The target is a sterol-binding protein from Chloroflexota, possibly one domain of it, with this sequence: MAEKAANLQEAFEMMAARFNPNAAKGVNAIFQFELSGDDGGKYWIKIADQQMEAHEGEHESPTLTIIATAENYLKLVNGEIAPMTAFMQGKLRVKGNMGEAMKLQSIFGL

Its binding site is a mostly nonpolar, helical surface built around Pro83, Met84, Phe87, Met88, Met98 and Met102, with Arg93 and Lys95 on an adjoining strand.

The starting design is a 64-residue minibinder: SVEMAKLLAAVDLMQQFSDAGGFPGPINFEDPAHVRKVLREMKKSPEMRRLFREHGISFDELLQ

Predicted starting complex, target first:
């Protein structure tokens, strides 16, 4: 049974635990998360030199921005709603450099 | 997850399709109606149909 995150902190801890430095070779990216609603927040992750850094807040020039309510994001990471369903229903929105989206999946084993 | 990988591949292919001149203007990934319009145009392309099949992505499932 897949581990489930109860809140955003756990979701990001799970993502960080999946970080694959080998997959990040040559990658320079800023992944911005805008997670609205109760217990939401804004966070960004920098990938450079095969390392990741996690920060609260907004980056001024992210390469990819992931937008959802915190509730829907948790459902997504917990497998409670299919990513395609969420995307086509507008519950998961993505903007910026779309080539970076493949890097996000590869780097974090999402 | 396999399902996340498929979504991300579909998004990347939509961007490639637009960059190649298959769809006018930038794609508004925040607007599901715009995304559906792009997917309908992509479905007309034999190359895009091949690429979606290679990634296990169904146009019909996305357009439901």

All structures and outcomes here are computational predictions, and none has been measured. Each trial is compared with the template, meaning the best design so far.

Trial 1 changes binder Phe29 to Tyr, which is predicted to benefit binding. In the loop before helix 2, Phe29 touches the target's Phe87 and Met98, whereas Tyr keeps only Met98. A hydroxyl may suit a partly exposed position, but the contacts don't explain the gain. Tyr29 joins the template.

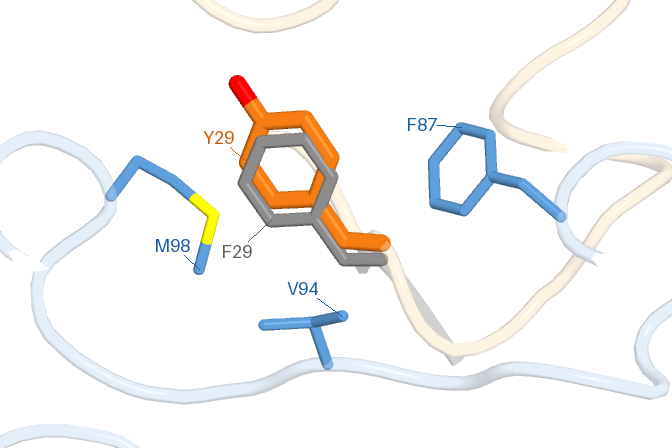
Phe29 to Tyr near target Phe87, Val94 and Met98, with the old side chain gray, the new one orange and target residues blue. In every panel, a dashed line is a polar contact in that particular model; the text follows the consensus of the predictions, so the two can differ.

Trial 2 evaluates Glu30 to Gln, and this binder is expected to bind more weakly than the template. Both side chains reach from that same loop to target Arg93 and Lys95, but only Glu forms a salt bridge with Arg93. Losing the negative charge beside two basic residues is the likely cost, and Glu30 stays.

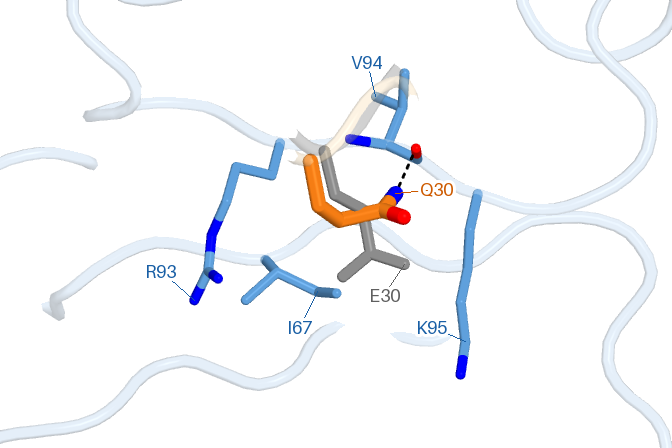
Glu30 to Gln beside target Arg93 and Lys95.

In trial 3, the variant with Leu7 to Met and Leu8 to Asp is severely impaired in predicted binding. In the template's helix 1, Leu7 rests on target Pro83, Met84 and Phe87, and Leu8 on Ala101, Met102 and Gln105. The variant cannot be placed reliably, so its contacts are unknown. Burying a carboxylate against a largely nonpolar surface is a plausible problem, though neither substitution is tested alone.

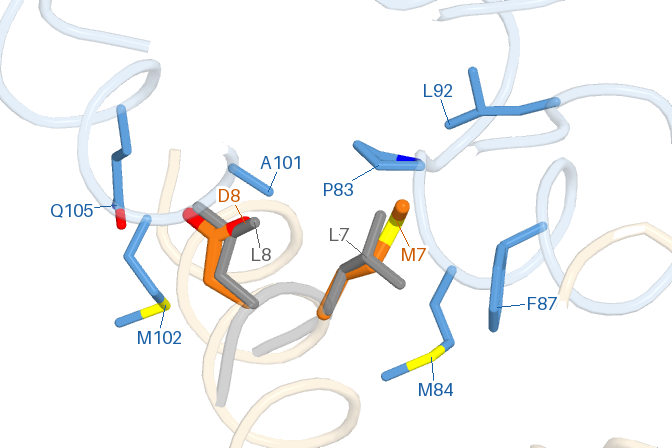
Leu7 to Met and Leu8 to Asp, overlaid on the template's pose near target Phe87 and Met102.

Trial 4, Val11 to Leu, ranks above the template in modelled binding. This helix 1 residue meets target Phe87 and Met98 both before and after. Leucine reaches farther and favors a helix more than valine does, so a snugger fit or a steadier helix could be responsible. Leu11 is carried forward.

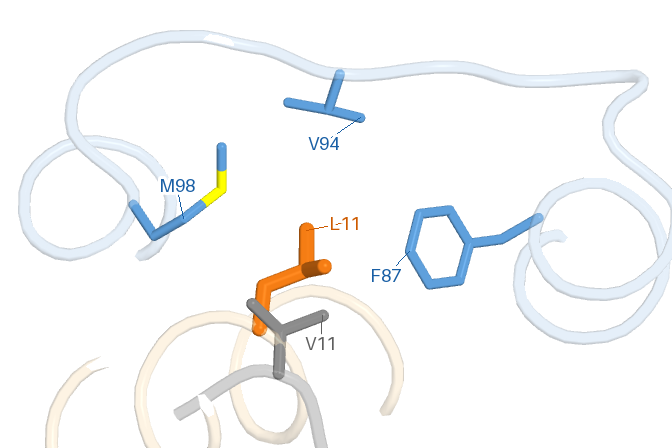
Val11 to Leu beside target Phe87 and Met98.

If Val35 to Ile is introduced, as in trial 5, binding is predicted to stay about the same. Either residue sits in helix 2 against target Phe87 and Met88. The extra carbon seems to be tolerated but finds no new partner, and the template keeps Val35.

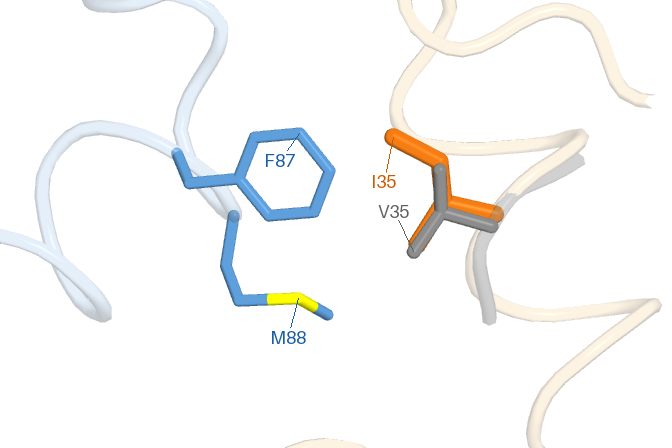
Val35 to Ile beside target Phe87 and Met88.

Trial 6 combines Leu7 to Phe with Glu30 to Gln, and the pair is harmful to computed binding. Phe7 keeps target Pro83, Met84 and Phe87 and adds Leu92, while binder Tyr29 picks up Phe87. Gln30, however, gives up the Arg93 salt bridge. That loss may outweigh the added packing, which would agree with trial 2. The pair is dropped.

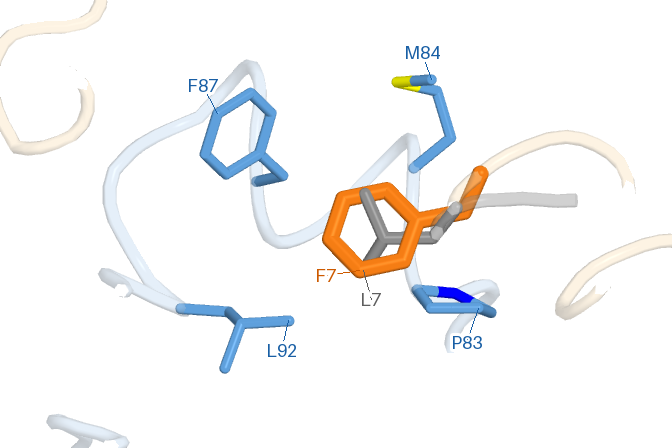
Leu7 to Phe among target Pro83, Met84, Phe87 and Leu92.

Trial 7 tests Leu7 to Thr, giving a binder predicted to bind far more weakly. Thr still touches target Pro83 and Met84 and makes a hydrogen bond to the Met84 backbone, but it no longer reaches Phe87. The polar bond apparently cannot replace leucine's nonpolar bulk against the ring.

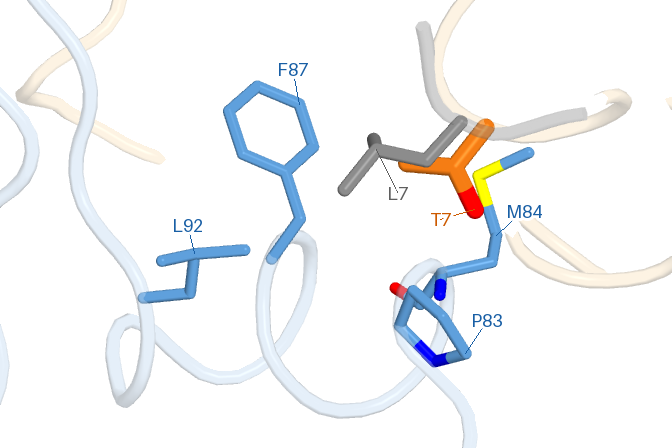
Leu7 to Thr beside target Pro83, Met84 and Phe87.

In modelled binding, the Leu62 to Phe variant of trial 8 is impaired. This helix 4 position goes from touching target Met84 alone to touching Phe87 and Met88 too, and binder Lys6, Leu8 and Leu11 also gain contacts. Meanwhile binder Met4 leaves target Leu110, Leu39 leaves Met88, and Arg36 loses its hydrogen bond to the Met88 backbone. The ring probably makes room for itself by shifting the rest of the interface.

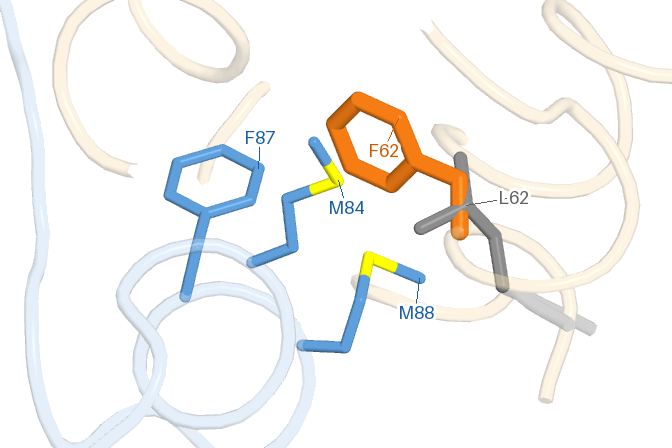
Leu62 to Phe beside target Met84, Phe87 and Met88.

Trial 9 pairs Leu8 to Arg with Ile57 to Val, and the prediction places it far below the template. Leu8 lies against target Ala101, Met102 and Gln105, while the binder's loop residue Ile57 only grazes Met84. No dependable bound arrangement emerges for the variant. As in trial 3, a charge at position 8 is the natural suspect, but the second substitution could contribute.

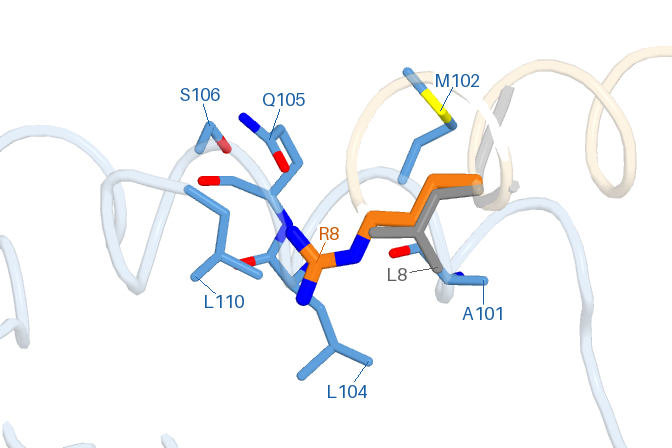
Leu8 to Arg, overlaid on the template's pose near target Ala101, Met102 and Gln105.

With Glu30 to Tyr in trial 10, binding is expected to weaken sharply. Tyr stays against target Arg93 and Lys95 and adds Ile67, and binder Leu11 gains Val94, but the salt bridge is gone. The drop is larger than with Gln, suggesting that a bulky ring is an additional liability on this charged strand.

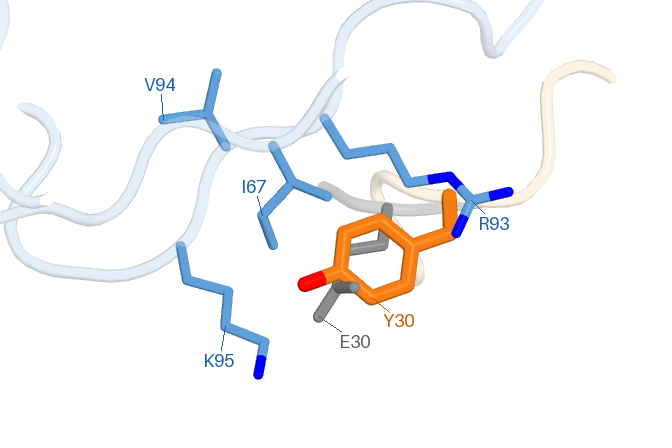
Glu30 to Tyr beside target Ile67, Arg93 and Lys95.

Trial 11, Arg36 to Gly, is very harmful to predicted binding. From helix 2, Arg36 lies along target Met88 and hydrogen-bonds to its backbone, whereas Gly makes no consistent contact. Besides removing both interactions, glycine may loosen the helix that presents binder Val35 and Leu39.

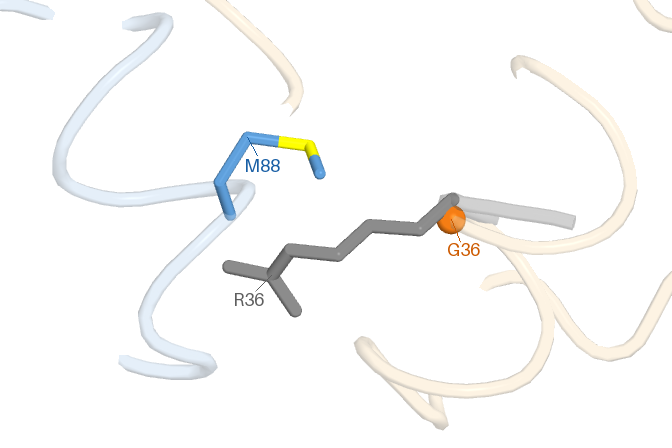
Arg36 to Gly beside target Met88.

Trial 12 takes Tyr29 back to Phe, and this binder is modelled as weaker than the template. Both rings touch target Met98, so the contacts offer no explanation. The result does agree with trial 1, now with Leu11 present, and Tyr29 remains.

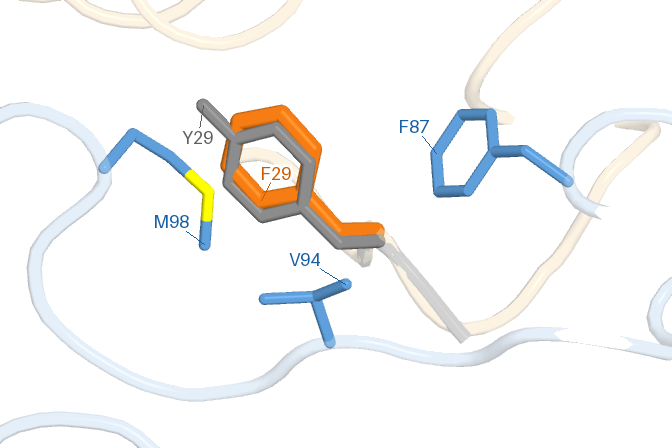
Tyr29 to Phe near target Phe87, Val94 and Met98.

The Leu7 to Gly variant of trial 13 is greatly impaired in computed binding. Glycine has no side chain to cover target Pro83, Met84 and Phe87, and the complex can no longer be modelled with confidence. Together with the Thr result, this points to a need for nonpolar bulk here, although a more flexible helix 1 may also matter.

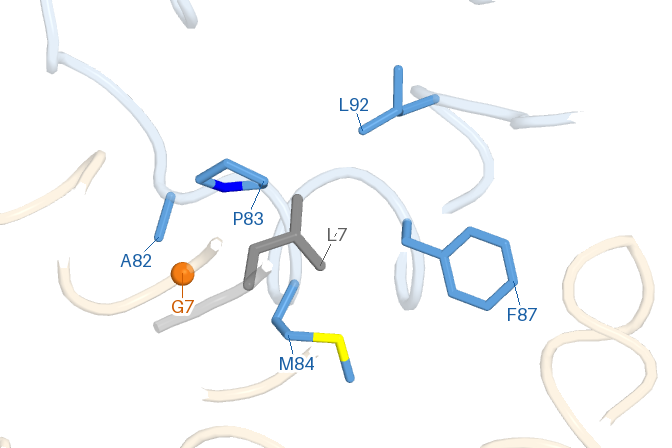
Leu7 to Gly near target Pro83, Met84 and Phe87.

Trial 14, Glu30 to Trp, falls far below the template in predicted binding. Trp cannot reproduce glutamate's salt bridge to target Arg93, and the variant's placement is too uncertain to assign contacts. As with Tyr, a large neutral ring seems a poor match for the basic patch.

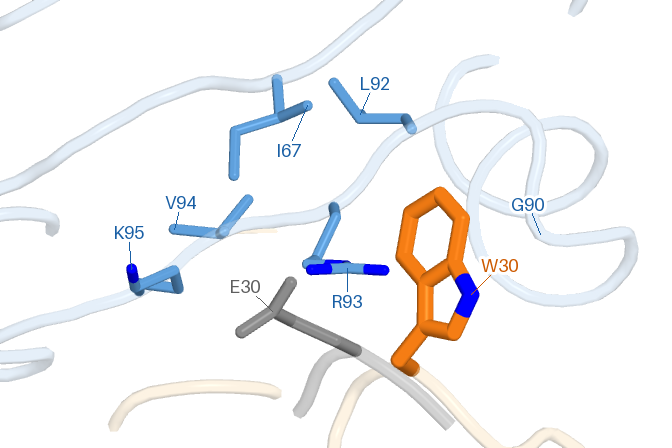
Glu30 to Trp near target Ile67, Arg93 and Lys95.

If Ala10 to Leu and Tyr29 to Leu are made together, as in trial 15, expected binding stays about the same. In helix 1, Leu10 keeps alanine's contact with target Met84 and adds Phe87, while Leu29 touches Met98 as Tyr did. Both could be neutral, or a gain could offset a loss. Neither is carried forward.

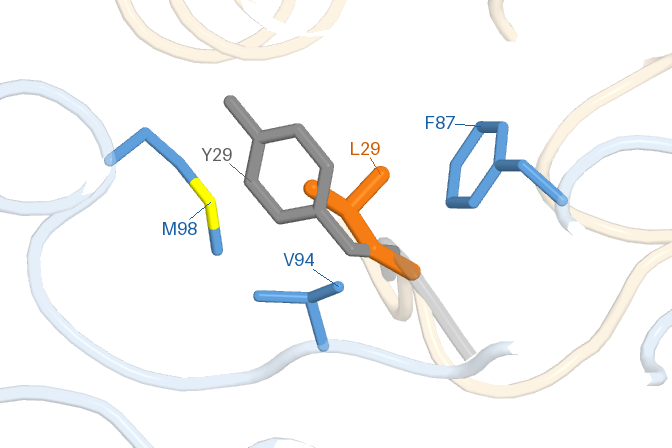
Tyr29 to Leu near target Phe87, Val94 and Met98.

Trial 16 combines Leu7 to Phe with Asp12 to Leu, which benefits predicted binding. Phe7 again adds target Leu92 to Pro83, Met84 and Phe87. Leu12, also in helix 1, meets target Met102 as Asp did, but offers it a nonpolar surface in place of a charge. Elsewhere, binder Ser1 gains a backbone hydrogen bond to target Gln105, Tyr29 reaches Phe87, and Pro32 touches Gly90. Better hydrophobic matching is a reasonable reading, though the credit cannot be divided. Both substitutions enter the template.

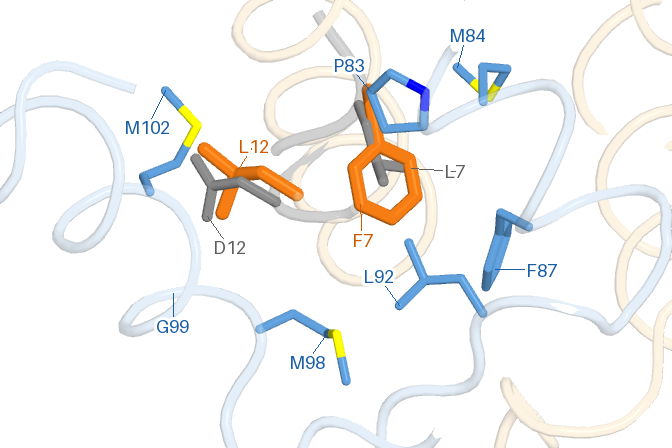
Leu7 to Phe and Asp12 to Leu near target Phe87, Leu92 and Met102.

Trial 17 evaluates Met4 to Tyr, and this binder is predicted to bind more strongly. Near the start of helix 1, Tyr keeps methionine's contacts with target Pro83 and Leu110 and adds a hydrogen bond to the Leu76 backbone. Binder Glu30 also settles against target Lys95. The ring probably preserves the packing while its hydroxyl supplies a polar anchor. Tyr4 is kept.

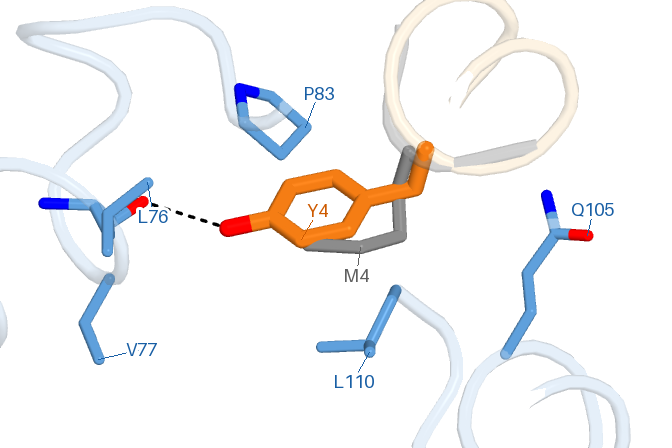
Met4 to Tyr beside target Leu76, Pro83 and Leu110.

In trial 18, the Glu30 to Gln variant is essentially unchanged in modelled binding. Gln stays against target Arg93 and Lys95, and this time a hydrogen bond to Arg93 replaces the salt bridge. That bond, or better packing elsewhere, may explain why the penalty of trial 2 does not recur. The template keeps Glu30.

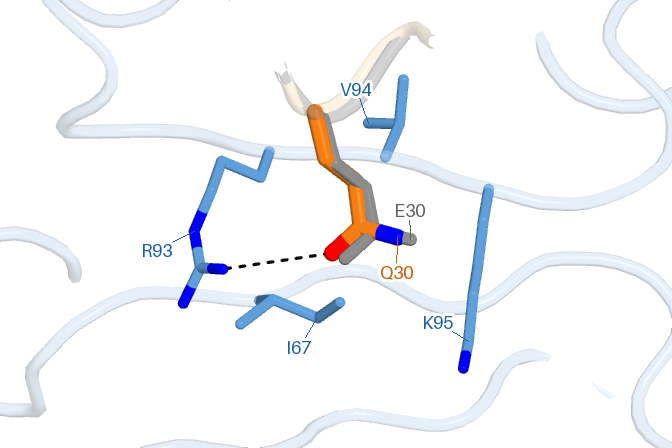
Glu30 to Gln near target Ile67, Arg93 and Lys95.

The best design overall is the one from trial 17, which ranks far above the start in predicted binding: SVEYAKFLAALLLMQQFSDAGGFPGPINYEDPAHVRKVLREMKKSPEMRRLFREHGISFDELLQ

It carries Met4 to Tyr, Leu7 to Phe, Val11 to Leu, Asp12 to Leu and Phe29 to Tyr.

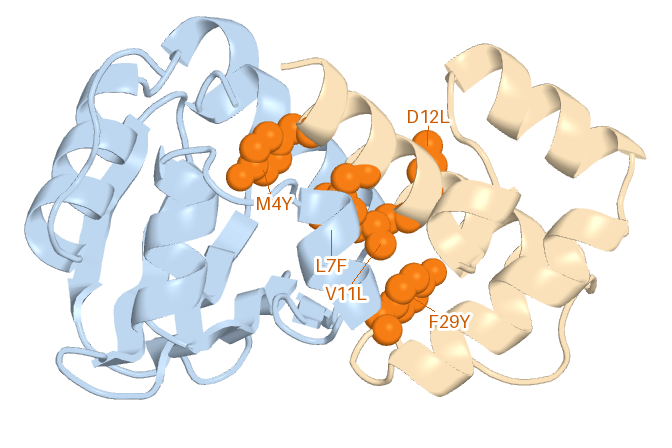
The final complex, with the target pale blue, the binder pale orange and the side chains that differ from the start as orange spheres.

Against this target, the predictions favor a substantial nonpolar face on binder helix 1. That means Leu or Phe at position 7 over target Pro83, Met84 and Phe87, and Leu at 11 against Phe87 and Met98. Leu also appears to suit positions 8 and 12 beside Met102, though that evidence comes only from paired substitutions. Tyr is favored over Phe at 29, and Val or Ile serves at 35.

Around this core, the favored polar partners are binder Tyr4 for the target's Leu76 backbone, Arg36 for the Met88 backbone, and Glu30 for Arg93, with Gln an equal only in the final design. The predictions argue against small residues at 7, glycine at 36, aromatic rings at 30, Phe at 62 and, less certainly, either charge at 8. Added bulk seems to help only when the existing anchors survive.